How does an antibody hold a surface crowded with positive charge? The target here is a transcription factor from Betaproteobacteria, and the site in question gathers R18, R24, K25, R28, R32 and R50 in a small area. Between them lie greasy I22, polar T26 and T30, and a lone acid, D33. A binder needs acids to answer the charge, nonpolar surface for the greasy spots, and care over where its own positive groups go.

Every structure and every verdict below is computed; nobody has measured binding.

Residues are numbered sequentially along each chain, heavy or light. Each round mutates the incumbent, the best design so far.

Target sequence: MTSPLPFEAEAAAQAWGRRVAIARKTRRWTLRDLAAKAGIGPNTAVQVERGDPQVGLGNWLRVFWALDLLDEFSRASRLSGDSVDAELLAERLPQRVRR

Starting antibody, the first incumbent: VH: QVQLVQSGAEVQKPGASVKVSCKASGYDFTESDINWVRQATGQGLEWMGWMLQYNGKTGYAQKFQGRVTLTRNTSISTAYMELTSLRSEDTAVYYCATYDDDSEEGIDPFAYWGQGTLVTVSS VL: DIQLTQSPSSLSASVGDSVTITCRASQGISYRLAWYQQRPGKVPEVLIYAISSLLSGVPSRFSGSGSGTDFTLTISSLQPEDVATYYCQKSNRDTSTFGQGTRLEIK

## Round 1: heavy L52→F

Would heavy L52→F, in CDR-H2, be an affinity-maturing change? Yes, the prediction is that it matures affinity, and F52 joins the incumbent. L52 packs against the target's K25 and T26. F52 keeps both and reaches I22 as well, probably because the larger aromatic ring offers more nonpolar surface. The gain comes despite losses nearby: heavy E31 no longer packs against R18 and I22, and the backbone of heavy D102 gives up its hydrogen bond to R50.

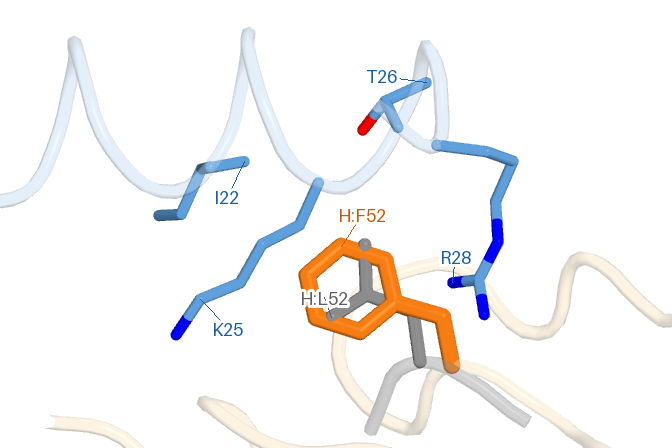
Heavy L52→F, with the old side chain in gray, the new one in orange and the target's I22, K25, T26 and R28 in blue. These views use one predicted model apiece and draw its polar contacts as dashes; some don't hold up in repeat predictions, and the text doesn't count them.

## Round 2: heavy D28→L with heavy E31→D

Do heavy D28→L and E31→D, both in CDR-H1, make the binder stickier to the target? Yes, stickier by prediction, and both mutations are carried forward. In the incumbent, D28 has no lasting contact and E31 offers only a backbone hydrogen bond to K25. Afterwards L28 grazes R18, while D31 keeps the backbone bond, forms a salt bridge with R18 and packs against I22. The shorter acid seems to fit this spot well, though the pair is tested together and the credit can't be divided.

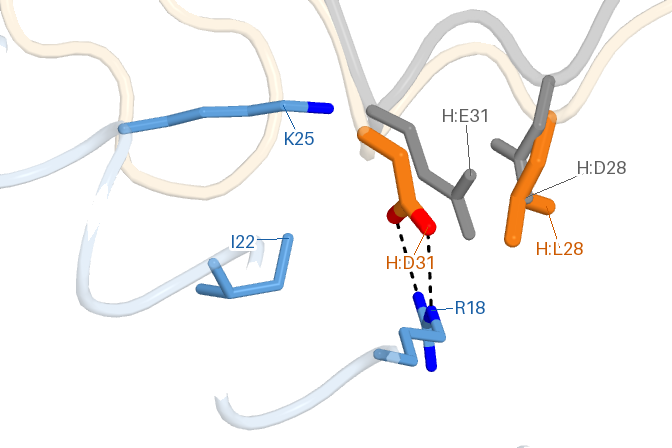
Heavy E31→D and D28→L beside the target's R18, I22 and K25.

## Round 3: heavy F52→R with light R93→N

Heavy F52→R in CDR-H2 plus light R93→N in CDR-L3: good idea or bad idea for binding? A bad idea, says the model; predicted binding drops sharply, and the incumbent stays. F52 is the residue covering I22, K25 and T26. Light R93 bonds to R28 through its backbone, packs against R28 and W29, and pairs with the acid D33. The variant's pose is too uncertain to read new contacts from. One likely problem is that R52 brings positive charge towards K25, but the two mutations can't be separated.

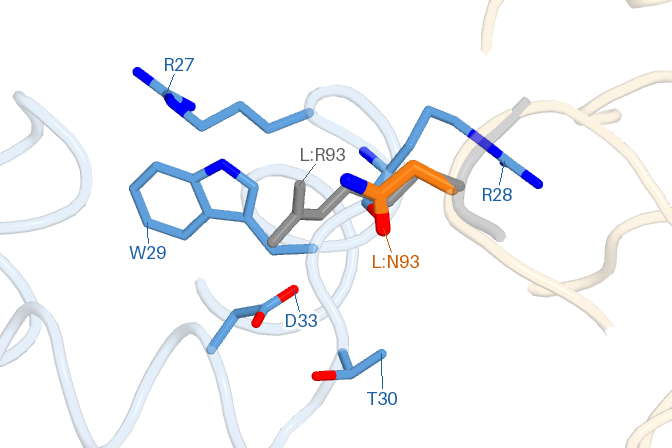
Light R93→N, with the variant laid onto the earlier design's pose, near the target's R27, R28, W29, T30 and D33.

## Round 4: heavy D31→E with light T95→H

Is it correct to say that heavy D31→E in CDR-H1, with light T95→H in CDR-L3, outperforms the incumbent? Incorrect; the variant is predicted to underperform, and it is set aside. E31 still packs against R18 and I22 and keeps its backbone bond to K25, but the salt bridge with R18 is gone. Position 95 makes no lasting contact before or after. Elsewhere, light D94 gains a salt bridge with R28, while heavy N55 and K57 lose their hydrogen bonds to T26. Having an acid at 31 may not be enough if its length is wrong, though H95 could share the blame.

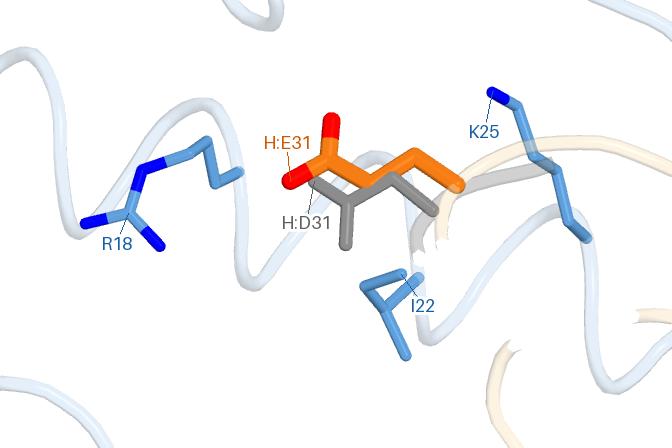
Heavy D31→E beside the target's R18, I22 and K25.

## Round 5: heavy T30→R

How does heavy T30→R, in CDR-H1, affect the binder compared with the incumbent? It probably matches it, so the incumbent is kept. T30 only brushes the target's R18. R30 places a second positive charge near that arginine, and heavy K57 loses its bond to the backbone of T26. Both changes look unhelpful, so the contacts don't explain why the prediction holds level.

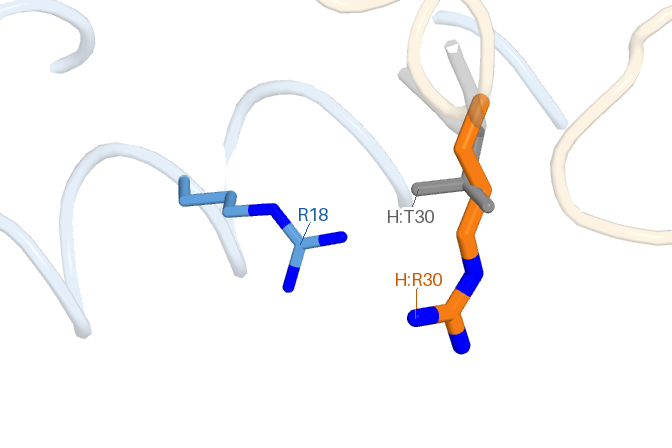
Heavy T30→R beside the target's R18.

## Round 6: heavy L28→Y with heavy Y54→F

How would you describe the impact of heavy L28→Y in CDR-H1 and Y54→F in CDR-H2? Negative, most likely, and neither is kept. L28's light touch on R18 disappears with Y28. F54 packs against I22 just as Y54 does, yet heavy D31 stops packing there. The lost contacts are modest and only partly account for the decline; which mutation matters more remains open.

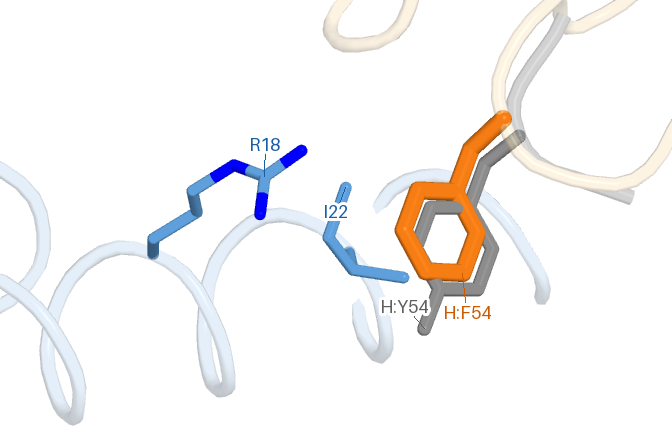
Heavy Y54→F beside the target's R18 and I22.

## Round 7: heavy Y54→Q with light Y31→F

Would heavy Y54→Q in CDR-H2 and light Y31→F in CDR-L1 count as affinity-maturing? No, they are predicted to erode affinity badly, and the incumbent stands. Q54 still packs against I22, but heavy D31 again loses its packing there. Light Y31 hydrogen-bonds to T30 and packs against R32; F31 packs against both but cannot make the bond, since it lacks the hydroxyl. That loss may contribute, alongside the swap of an aromatic ring for a polar chain at 54.

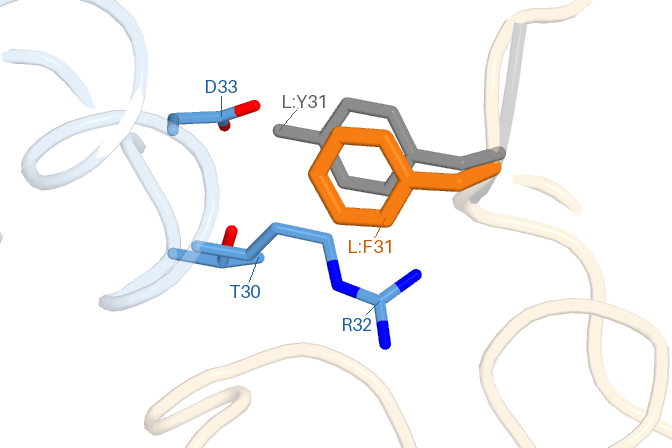
Light Y31→F, with the old binder laid onto the new pose, near the target's T30, R32 and D33.

## Round 8: heavy F52→L

Does heavy F52→L, which puts the original CDR-H2 residue back, make the binder stickier? No, much less sticky by prediction, so F52 stays. L52 holds on to K25 and T26 but loses I22, and heavy D31 stops packing against I22 too. The backbone of heavy D102 regains its bond to R50, which evidently doesn't compensate. With only one mutation here, the result points to F52 itself: its larger nonpolar surface probably matters.

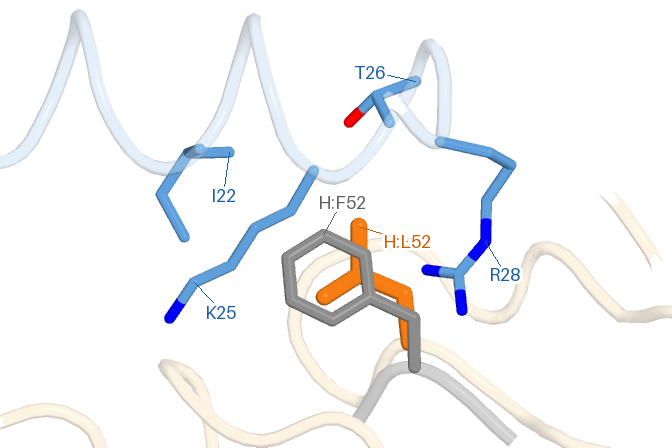
Heavy F52→L beside the target's I22, K25, T26 and R28.

## Round 9: heavy D31→Q with heavy F52→Q

Heavy D31→Q in CDR-H1 and F52→Q in CDR-H2: good idea or bad? Bad; binding is predicted to fall a long way, and the incumbent remains. The swap gives up D31's salt bridge with R18 and F52's packing over I22, K25 and T26. No trustworthy pose shows what replaces them. Glutamine has neither the charge for the first job nor the greasy ring for the second, which plausibly hurts at both positions, in unknown shares.

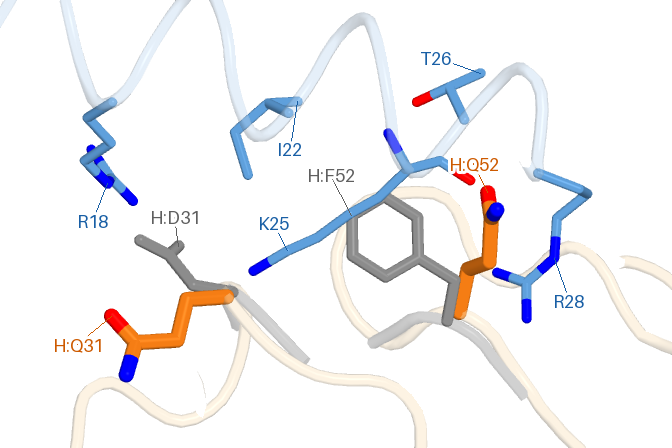
Heavy D31→Q and F52→Q, with the variant laid onto the earlier design's pose, near the target's R18, I22, K25, T26 and R28.

## Round 10: light R32→Y

Is it correct that light R32→Y, in CDR-L1, outperforms the incumbent? Correct, according to the prediction, and Y32 is carried forward. R32 merely packs against T30. Y32 packs against T30 and D33 and adds a hydrogen bond to D33. The backbone of heavy D102 also bonds to R50 again, although light R93 now sits near the like-charged R24. A neutral aromatic that can also hydrogen-bond seems to suit this spot better than one more positive charge.

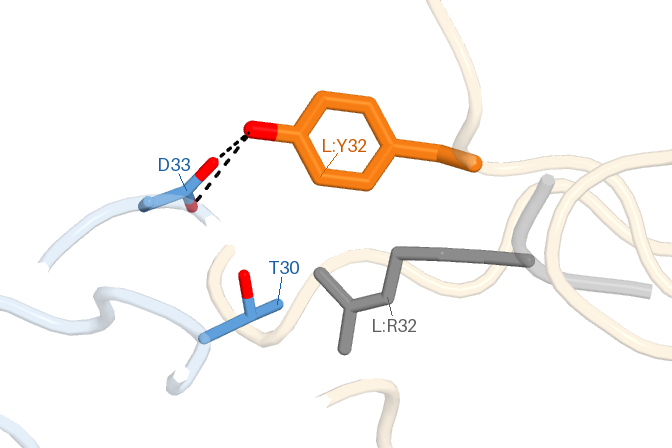
Light R32→Y beside the target's T30 and D33.

## Round 11: heavy S32→T with heavy E104→L

How do heavy S32→T in CDR-H1 and E104→L in CDR-H3 affect the binder? Together they probably leave it level with the incumbent, which is retained. S32's faint touch on K25 vanishes with T32. E104 lightly meets P42, N43 and V46, whereas L104 packs against V46 and R50. Better nonpolar contact may be offset by the loss of an acid near R50, but the pairing hides any opposing effects.

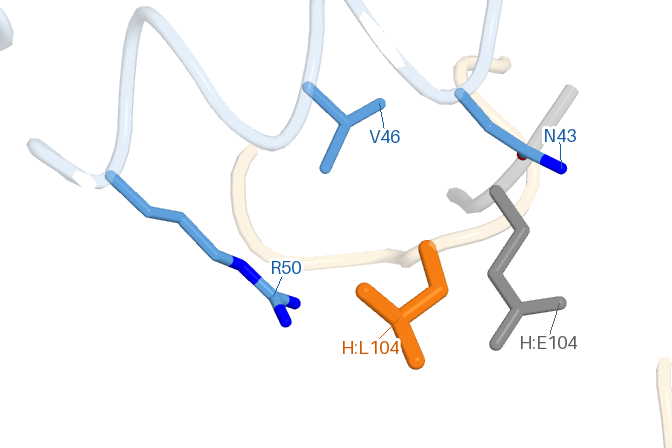
Heavy E104→L beside the target's N43, V46 and R50.

## Round 12: heavy D33→L

How would you describe the impact of heavy D33→L, in CDR-H1? Strongly negative, most likely, so D33 stays. D33 forms a salt bridge with the target's R28; L33 packs against K25 instead. Heavy D31 loses its packing on I22, and light R93 its packing on R28. A leucine can't answer a positive charge, and since this mutation stands alone, the predicted drop belongs to it.

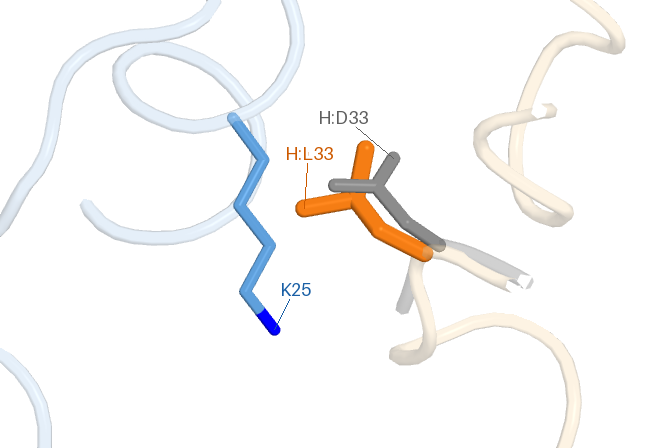
Heavy D33→L, with the old binder laid onto the new pose, near the target's K25.

## Round 13: heavy D31→N with heavy N55→T

Would heavy D31→N in CDR-H1 and N55→T in CDR-H2 mature affinity? No, the model expects them to erode it, and the incumbent holds. N31 keeps a hydrogen bond to R18 and the backbone bond to K25, but loses the salt bridge and the packing against R18 and I22. T55 only skims T26, where N55 makes a hydrogen bond. Losing the negative charge at 31 is a likely cost, though T55 may add its own.

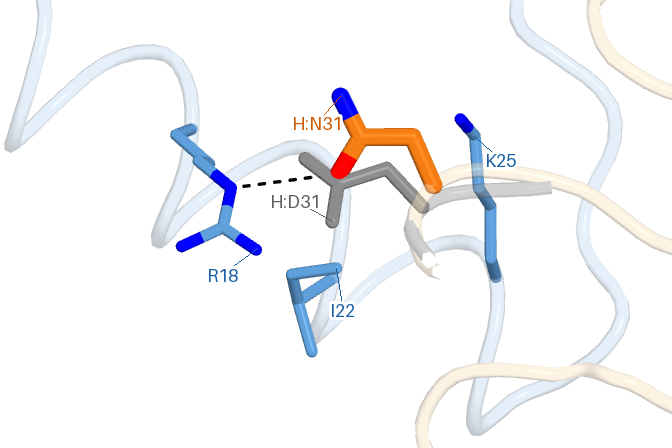
Heavy D31→N beside the target's R18, I22 and K25.

## Round 14: heavy E104→Q with light R93→E

Do heavy E104→Q in CDR-H3 and light R93→E in CDR-L3 make the binder stickier? No, far less sticky by prediction, and both are dropped. On paper, an acid at 93 should please a site where R93 sits near R24, K25 and R28. But R93 also packs against R28, W29 and T30 and bonds to R28 through its backbone, while E93 keeps only W29, by packing and a hydrogen bond. Q104 makes faint contacts, as E104 does. Heavy D31, heavy D102 and light Y31 each lose a contact too. Charge alone seems a poor guide here, with the usual doubt about a paired test.

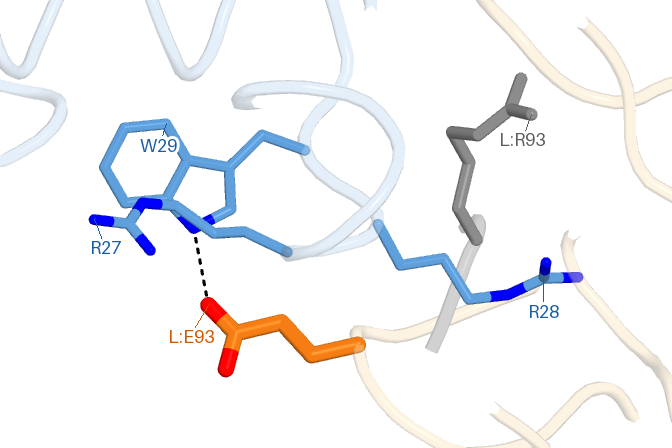
Light R93→E, with the old binder laid onto the new pose, near the target's R27, R28 and W29.

## Round 15: heavy D31→Y with light Y31→D

Heavy D31→Y in CDR-H1 and light Y31→D in CDR-L1: good idea or bad? Bad, by the prediction; binding declines and the incumbent survives. Heavy Y31 still packs against R18 and I22 and keeps the backbone bond to K25, but has no charge to pair with R18. Light D31 gains a salt bridge with R32, yet gives up Y31's packing there and its hydrogen bonds to T30 and D33. The new salt bridge apparently doesn't cover the combined losses.

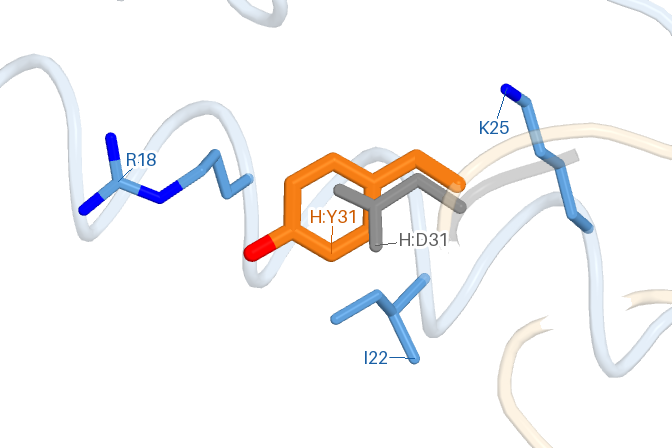
Heavy D31→Y beside the target's R18, I22 and K25.

## Round 16: heavy T30→D with light Y49→D

Is it correct that heavy T30→D in CDR-H1 and light Y49→D, in the framework, outperform the incumbent? Correct, as far as the model can tell, and both are adopted. D30 has no lasting contact, losing T30's slight touch on R18. Light Y49 doesn't engage the target, but D49 forms a salt bridge with R32, and light A50 now packs there too. Heavy N55 loses its hydrogen bond to T26. Opposite charge at 49 is the likeliest source of the gain, though no test separates it from D30.

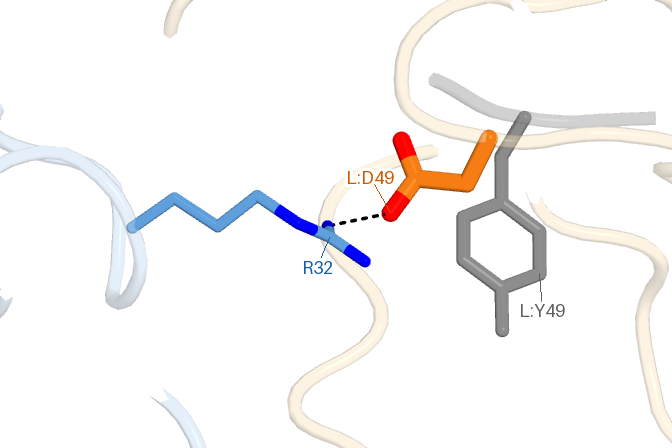
Light Y49→D beside the target's R32.

## The design that emerges

The last incumbent is the overall best, predicted to be far better than the starting antibody. It carries heavy D28→L, T30→D, E31→D and L52→F, and light R32→Y and Y49→D.

Final sequence: VH: QVQLVQSGAEVQKPGASVKVSCKASGYLFDDSDINWVRQATGQGLEWMGWMFQYNGKTGYAQKFQGRVTLTRNTSISTAYMELTSLRSEDTAVYYCATYDDDSEEGIDPFAYWGQGTLVTVSS VL: DIQLTQSPSSLSASVGDSVTITCRASQGISYYLAWYQQRPGKVPEVLIDAISSLLSGVPSRFSGSGSGTDFTLTISSLQPEDVATYYCQKSNRDTSTFGQGTRLEIK

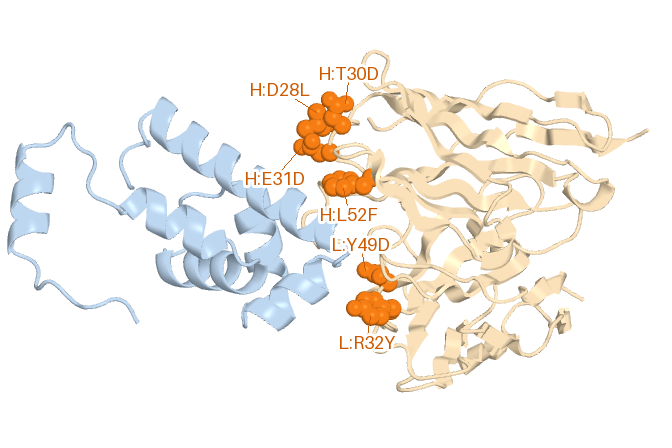
The whole final complex, with the target in pale blue, the binder in pale orange and the side chains that differ from the start as orange spheres.

## What this target wants from a binder

The predictions favor acids placed opposite particular positive residues. Heavy D33, facing R28, has the clearest support, because replacing it alone is costly. Heavy D31, facing R18, is preferred over E, Q, N and Y, though every one of those tests includes a second mutation. Light D49, facing R32, looks useful with the same caution.

Heavy 52 wants a large aromatic: F beats L in both directions, tested alone, and the polar or charged replacements fare badly in paired tests. Heavy Y54, over I22, is best left as it is, on less certain evidence.

On the light chain, Y32 is favored by a test of its own, meeting T30 and D33. Y31 appears to need both its ring and its hydroxyl, and R93 does better than N or E despite its positive neighbors; both lessons rest on paired changes.

What should you avoid? Uncharged side chains at heavy 31 and 33, smaller or polar ones at heavy 52, and the assumption that any acid helps anywhere. Heavy 30 tolerates even an added positive charge, so effort is better spent where the contacts are firm.